The target is a STAS domain-containing protein: MSTVILGEDLGIETSADLKQKLAAVLTQDGELVLDAGEVRRIHTASVQLLCAFVQARRSAGLQTEFDGCNDTFRDAARLLGVTDALGLSASNDNLKSVENAA

The starting binder is a nanobody: QVKLEESGGGSVQAGGSLRLSCAASGHTSNTYSMGWFRQVPGKEREGVARIRTSDGSAWYADSVRDRFTISQDNAKNTVYLQMNSLKLEDTAIYYCTLYQRPPDNPYLAKPVWGQGTQVTVSS

In silico complex, binder last:
């Protein structure tokens, strides 16, 4: 199972590179994990690219999950109303794990 | 080049506990996360637990969330999976995984896999 580490900066100036890299893995066999745990900056365009990517993979019967999402990423998804489209939990998935430090 | 060595598997009765260990050796300086997958023969592998090494953030499959705990010892490049209240459906081969951060952003990281360790839960 492969993981795309989204990194820190998903601003408007990086959205073309994000689109290209997502296109390169769009049909990756098996489950694909998107790790949004390091995101410090994110623009609406990048959120829309991620939504389109997840939806395209879902339509092709491919499994895609977000993992390690931080508050910056979850807040952006919530404000844009796309938590369900991205497959994010309504609850704070990562804060419970961080607070309980295993 | 990274090598993963799992230990701690075996047979246990339902309701029992086991603790798996996975030690990473070799070029480990760019490790991003470590975790565990499992596979029942004839079925696809499924994620069990993952931990991001920098801050200890952990993720669990829903089927194990209240019963399994992943932890790490960064000084030893080792992760542990404490498995409590084991059920028959937990019987599987458990694989350690490690993801290294590649240089590009965003990064596609492919897992390094361990050889697997058998866990068998009996009634």
């Amino acid at each position: 199972m492969s993981t795309v580490i989204l990194g820190e900066d998903l601003g408007i100036e990086t959205s073309a590179d994000l689109k290209q890299k997502l296109a390169a893995v769009l049909t990756q066999d098996g489950e694909l994990v998107l790790d949004a745990g390091e995101v410090r900056r994110i623009h609406t365009a990048s959120v829309q690219l991620l939504c389109a990517f997840v939806q395209a993979r879902r339509s092709a019967g491919l499994q895609t999950e977000f993992d390690g999402c931080n508050d910056t990423f979850r807040d952006a998804a919530r404000l844009l109303g796309v938590t369900d489209a991205l497959g994010l939990s309504a609850s704070n998935d990562n804060l419970k794990s961080v607070e309980n430090a295993a | 080049q990274v090598k993963l060595e799992e230990s701690g598997g075996g047979s246990v009765q339902a309701g029992g506990s086991l603790r798996l260990s996975c030690a990473a050796s070799g070029h480990t300086s760019n490790t991003y996360s470590m975790g565990w997958f499992r596979q029942v023969p004839g079925k696809e592998r499924e994620g069990v637990a993952r931990i991001r090494t920098s801050d200890g953030s952990a993720w669990y499959a829903d089927s194990v969330r209240d019963r399994f705990t992943i932890s790490q010892d960064n000084a030893k490049n080792t992760v542990y999976l404490q498995m409590n209240s084991l059920k028959l459906e937990d019987t599987a081969i458990y694989y350690c995984t490690l993801y290294q951060r590649p240089p590009d952003n965003p990064y596609l990281a492919k897992p390094v896999w361990g050889q697997g360790t058998q866990v068998t839960v009996s009634s």

The site centres on the target's N-terminal strand, M1 to I5, flanked by helix residues K21 and V25 and an acidic patch of D35, E38 and D67. The nanobody's CDR3 loop pairs backbone to backbone with the strand, while CDR1 and CDR2 meet the acids. Numbering is sequential along each chain, not by an antibody scheme.

All structures and outcomes here are model predictions, untested by experiment. Each variant is compared with its parent, the best design so far.

## D55T + Y107F

How does D55T + Y107F alter recognition of the target? Predicted recognition improves. F107 keeps the backbone hydrogen bond to target I5 and extends its packing to V4 and K21, while T55 only grazes target E38. The pose shifts, and binder R101 loses its salt bridge to that glutamate. Better packing or less negative charge could be responsible. Both substitutions carry forward.

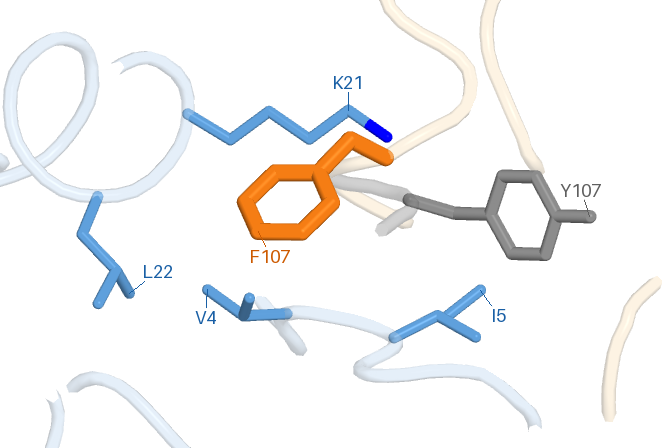
Y107F near target V4, I5 and K21, with the old side chain gray, the new one orange and target residues blue. These views use one predicted model apiece and draw its polar contacts as dashes; the text counts only contacts that most of the models share.

## Y99T + R101I + P106D + F107L

Is Y99T + R101I + P106D + F107L a help, a hindrance or neither? A major hindrance to predicted binding. In the parent, Y99, R101 and F107 all lie against the target's strand. The variant cannot be placed reliably, so the cause stays unclear.

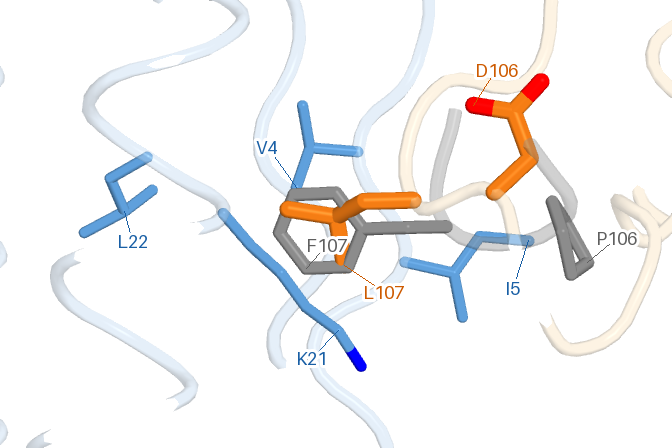
F107L and P106D near target V4, I5 and K21.

## R52Y + N105R

Is R52Y + N105R favourable for binding? Yes, by prediction. Y52 trades arginine's salt bridge with target D35 for a hydrogen bond and packing there. R105 reaches the backbone of target A24, where asparagine made no lasting contact. The pose also shifts, and neither substitution can take sole credit. This becomes the parent.

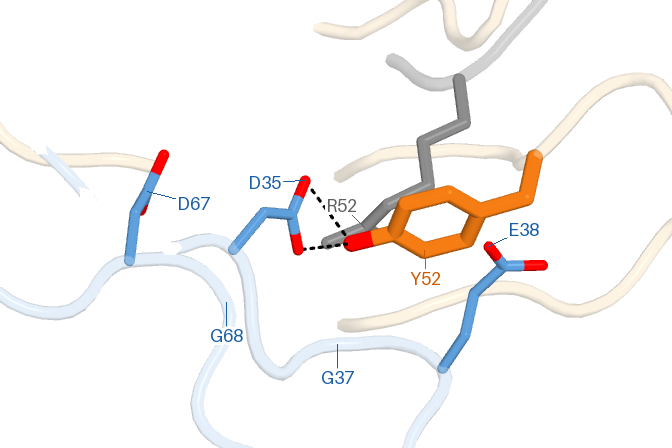
R52Y near target D35, G37 and E38.

## Y32I + R101D

Is Y32I + R101D a gain-of-binding variant? No, computed binding falls sharply. No dependable pose emerges, but isoleucine cannot make Y32's hydrogen bonds to target D35 and E38. Aspartate also brings negative charge to a position that packed on target I5, near those acids. Either could hurt.

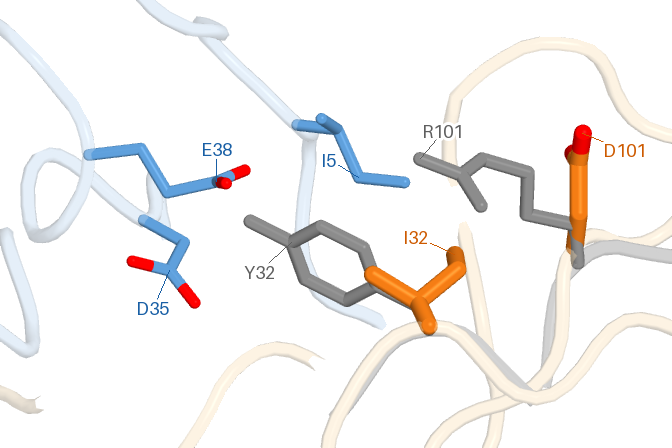
Y32I and R101D laid onto the parent's pose, near target I5, D35 and E38.

## F107E + P111L

Is binding impaired by F107E + P111L? Yes, severely in the model. The parent's F107 rests against target K21 and V25, and its P111 against target M1. Replacing the ring with a charge plausibly spoils packing, though the variant's placement is too uncertain to tell.

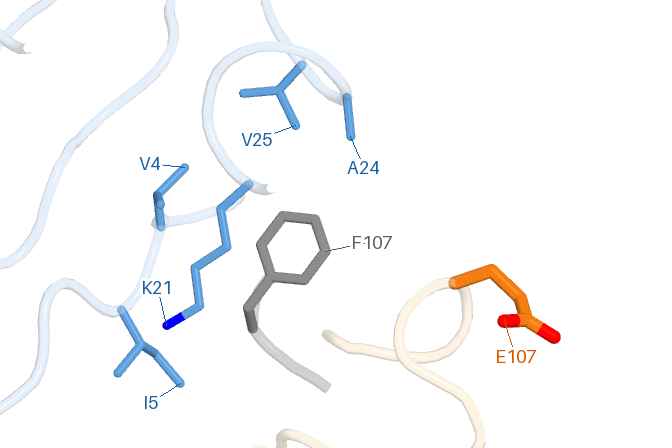
F107E laid onto the parent's pose, near target I5, K21 and V25.

## R101I + F107L + A109T + P111V

Does R101I + F107L + A109T + P111V cost us anything? Yes, much of the predicted binding. All four positions touch the target's strand in the parent, with F107 and A109 supplying backbone pairing. No reliable pose shows which substitution matters.

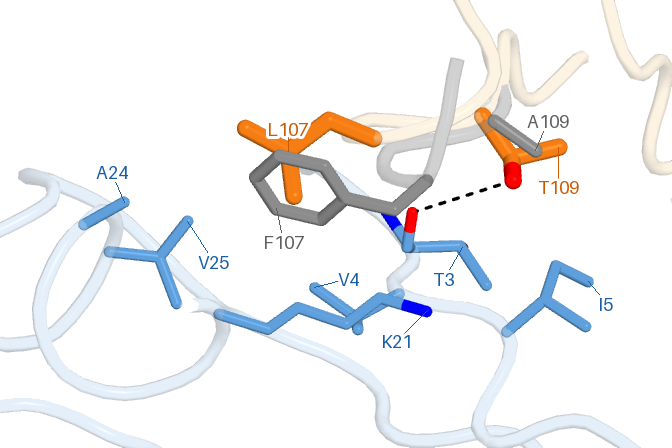
F107L and A109T near target T3, I5 and K21.

## Y32H + F107Y + L108I + P111L

What does Y32H + F107Y + L108I + P111L do to recognition? It is predicted to worsen greatly. Some of these swaps look mild, but even isoleucine reshapes the side chain that fits against target S2, V4 and V25. The model settles on no clear arrangement, leaving the cause open.

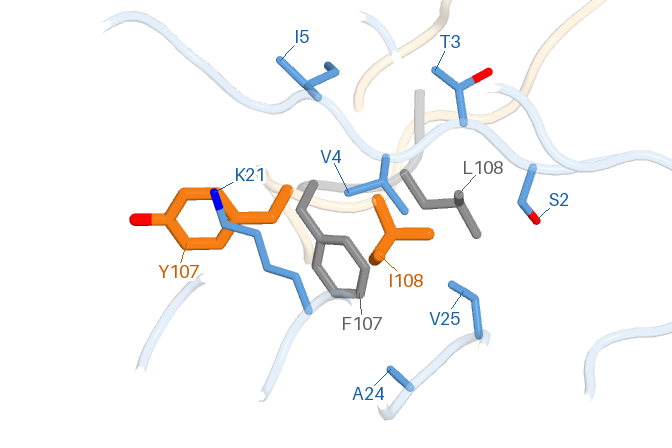
F107Y and L108I near target S2, V4, K21 and V25.

## S54R + A58T + P102D + K110Y

What is the verdict on S54R + A58T + P102D + K110Y? A help to predicted binding. R54 forms a salt bridge with target E8, where serine had no stable partner. Y110 packs against target S2 in place of lysine's hydrogen bond, while T58 and D102 make no persistent contact. The new charge pair is an appealing explanation, but it is not isolated, and the pose shifts. All four carry forward.

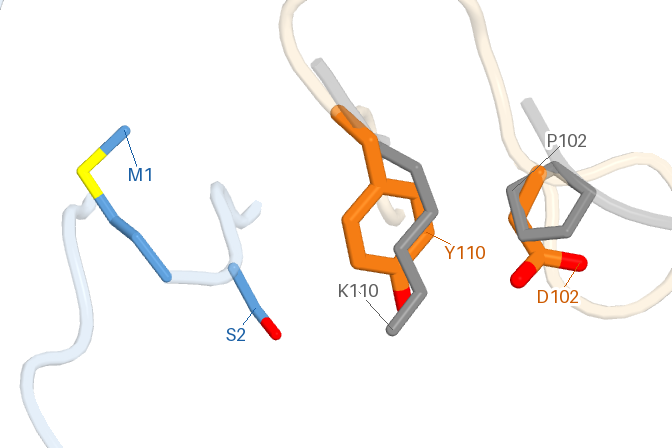
K110Y and P102D, with target M1 and S2.

## W59N + F107Y

Would W59N + F107Y be a favourable change? It is about neutral for predicted binding. N59 keeps tryptophan's contact with target G68 and adds hydrogen bonds to that backbone and to target N94. Y107 makes the same contacts as phenylalanine. Extra contacts need not mean a better design, and the parent stays.

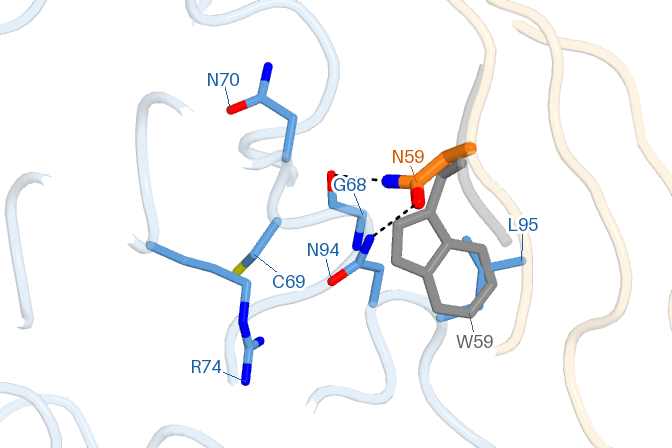
W59N near target G68, N94 and L95.

## Y32D + T55N

Should Y32D + T55N count as a gain of binding? No, the model predicts a large loss. D32 still touches target I5, but gives up the hydrogen bond to target D35 and puts a negative charge beside D35 and E38. Repulsion probably outweighs N55's added hydrogen bond to target E8.

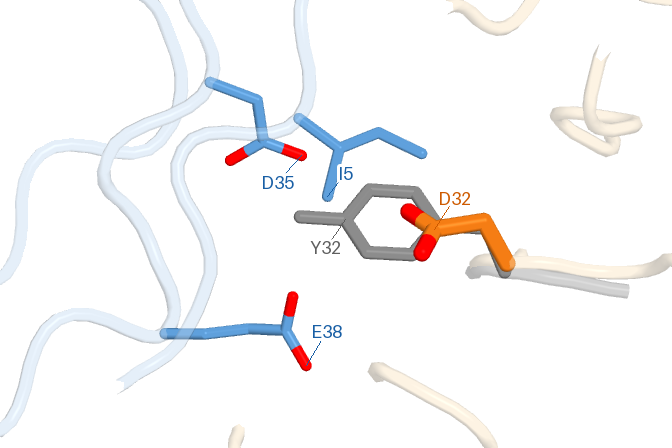
Y32D near target I5, D35 and E38.

## F107P + A109I

Does F107P + A109I impair binding? Yes, heavily, by prediction. The backbone bonds to target I5 and T3 survive, so the contacts explain little. Proline may constrain the loop, or isoleucine may crowd the strand. Elsewhere, binder T55 and Y110 lose their contacts with target E38 and S2.

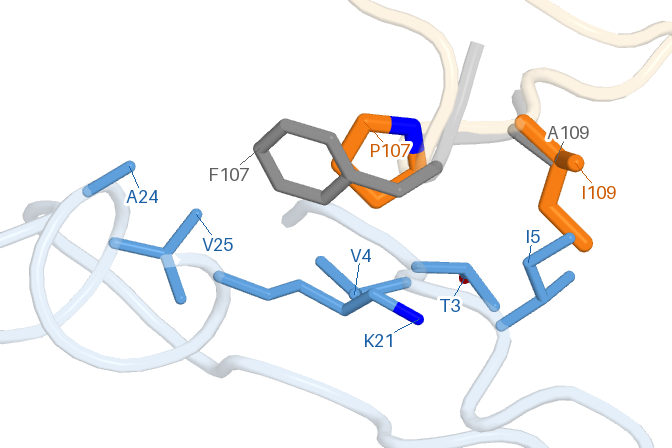
F107P and A109I near target T3, I5 and K21.

## R50T + R54F + T55I + A109L

Is there a cost to R50T + R54F + T55I + A109L? Yes, a steep one in computed binding. The variant has no trustworthy pose. It removes R50, which pairs with target D35 and D67, and R54, which pairs with target E8. Lost charge complementarity is a likely factor, though bulk at binder position 109 could contribute.

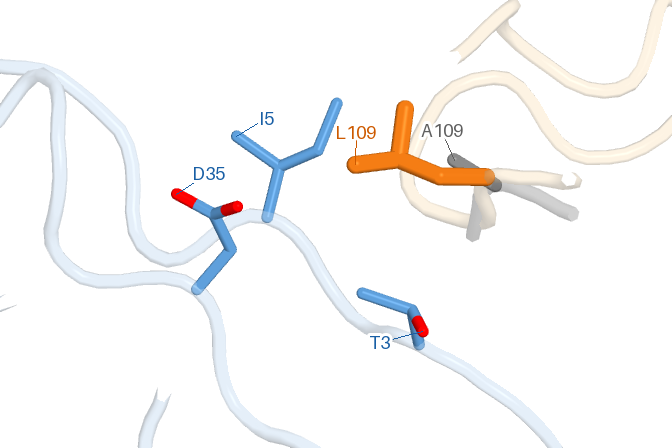
A109L near target T3, I5 and D35.

## Y52F + Y110V

How does recognition respond to Y52F + Y110V? It becomes much worse in the model. Lacking the hydroxyl, F52 loses its hydrogen bond and packing with target D35. V110 gives up target S2 and only brushes M1. The hydroxyl may matter considerably, but the two losses cannot be separated.

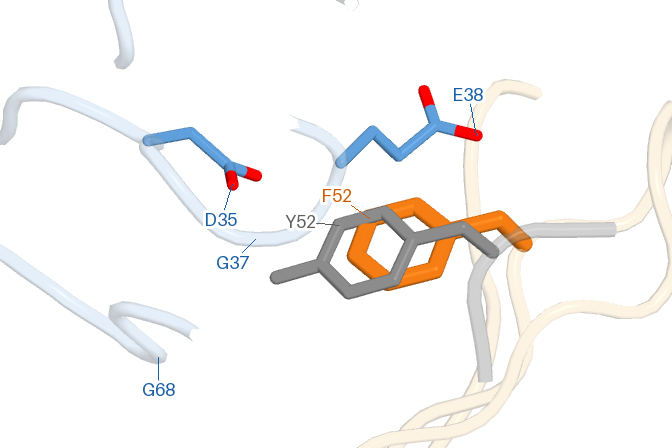
Y52F near target D35, G37 and E38.

## Y32L + T55V + W59K + F107Y

Does Y32L + T55V + W59K + F107Y help or hinder? It strongly hinders predicted binding. L32 and V55 still touch the acidic patch, but lose the hydrogen bonds to target D35 and E38. K59's new bond to the backbone of target C69 apparently cannot make up for placing greasy groups against carboxylates.

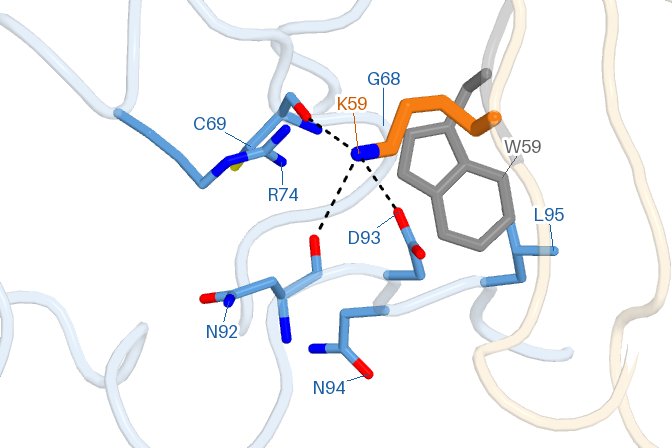
W59K near target G68, C69 and L95.

## Y32D + T55Y + F107V + L108I

Is Y32D + T55Y + F107V + L108I favourable? No, it is highly unfavourable for modelled binding. D32 loses the hydrogen bond to target D35, and V107 loses the backbone pairing with target I5. The pose shifts and the salt bridges of binder R50 and R54 break, suggesting disruption across the interface.

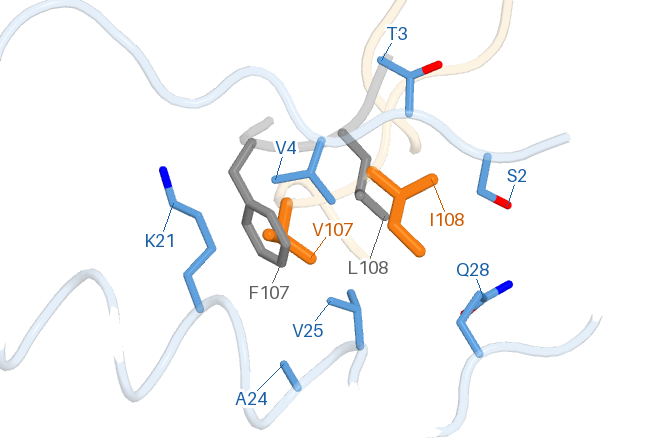
F107V and L108I near target S2, V4, K21 and V25.

## T31I + T55S + Y99L + F107H

Does T31I + T55S + Y99L + F107H gain binding? No, it is predicted to lose binding. I31 stays off the target, L99 packs against target T3, and S55 and H107 preserve the parent's contacts with target E38, I5 and K21. These contacts do not explain the decline.

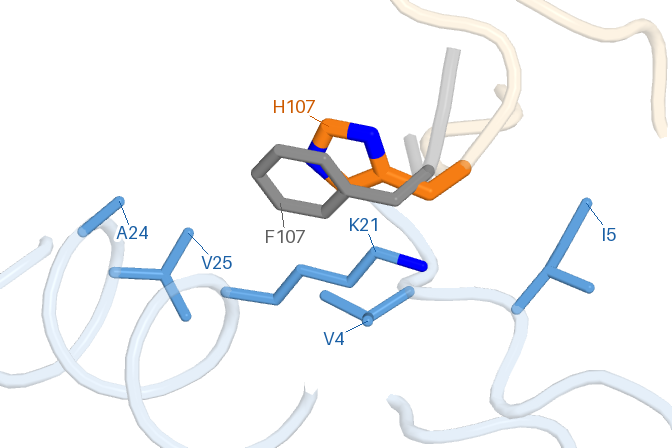
F107H near target I5 and K21.

## F107Y + L108T

Does binding suffer with F107Y + L108T? Yes, it is expected to weaken. Y107 retains the parent's contacts, but T108 loses leucine's packing on target V4 and merely skims the strand. Since F107Y was tolerated alongside W59N, the smaller, more polar threonine is the likelier cause.

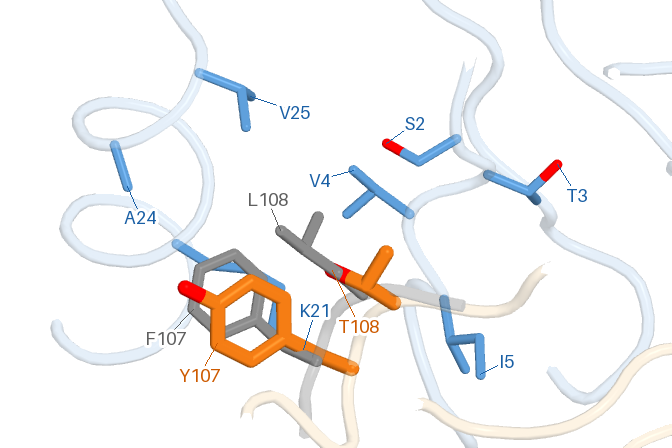
F107Y and L108T near target V4, I5 and K21.

## Y99G + F107D

Do we give anything up with Y99G + F107D? Yes, a great deal of predicted binding. G99 loses a light touch on target T3, while D107 still meets target I5 and K21. The pose shifts, breaking binder R50's salt bridge to target D35. Removing both rings may leave the loop less well supported.

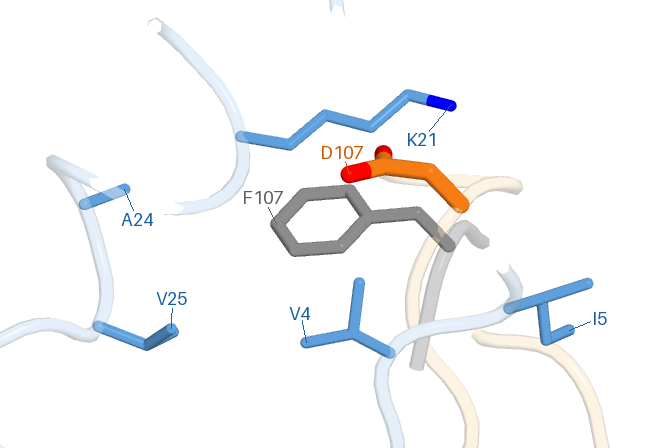
F107D near target I5, K21 and V25.

## What the target wants

The best design carries R52Y + S54R + D55T + A58T + P102D + N105R + Y107F + K110Y. It is predicted to bind far better than the start, with moderate confidence in the modelled interface.

Its sequence is: QVKLEESGGGSVQAGGSLRLSCAASGHTSNTYSMGWFRQVPGKEREGVARIYTRTGSTWYADSVRDRFTISQDNAKNTVYLQMNSLKLEDTAIYYCTLYQRDPDRPFLAYPVWGQGTQVTVSS

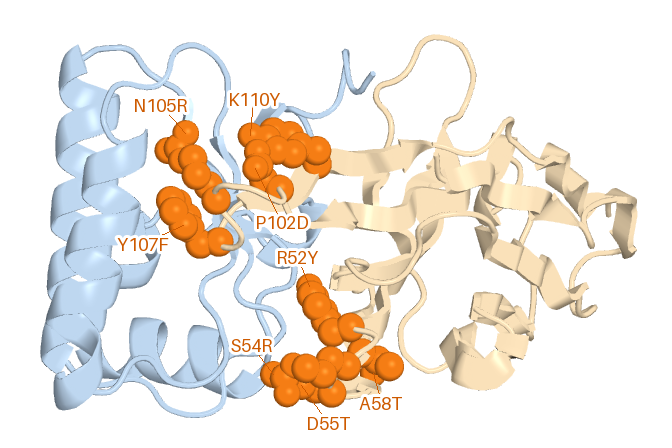
The final complex, with the target pale blue, the binder pale orange and side chains that differ from the start as orange spheres.

Along the target's strand, the predictions favour backbone pairing from binder positions 107 and 109 to target I5 and T3. They lean towards phenylalanine or tyrosine at 107, leucine at 108 against target V4, and a small alanine at 109, with binder Y110 and P111 covering target S2 and M1.

At the acidic patch, they favour hydrogen-bond donors and positive charge: binder Y32 and Y52 for target D35, binder T55 for target E38, binder R50 for target D35 and D67, and binder R54 for target E8.

Because every variant combines substitutions, these preferences are inferences. The predictions argue against acids at binder positions 32 and 107, larger side chains at 109, and nonpolar replacements for the hydroxyls and arginines that face the target's carboxylates.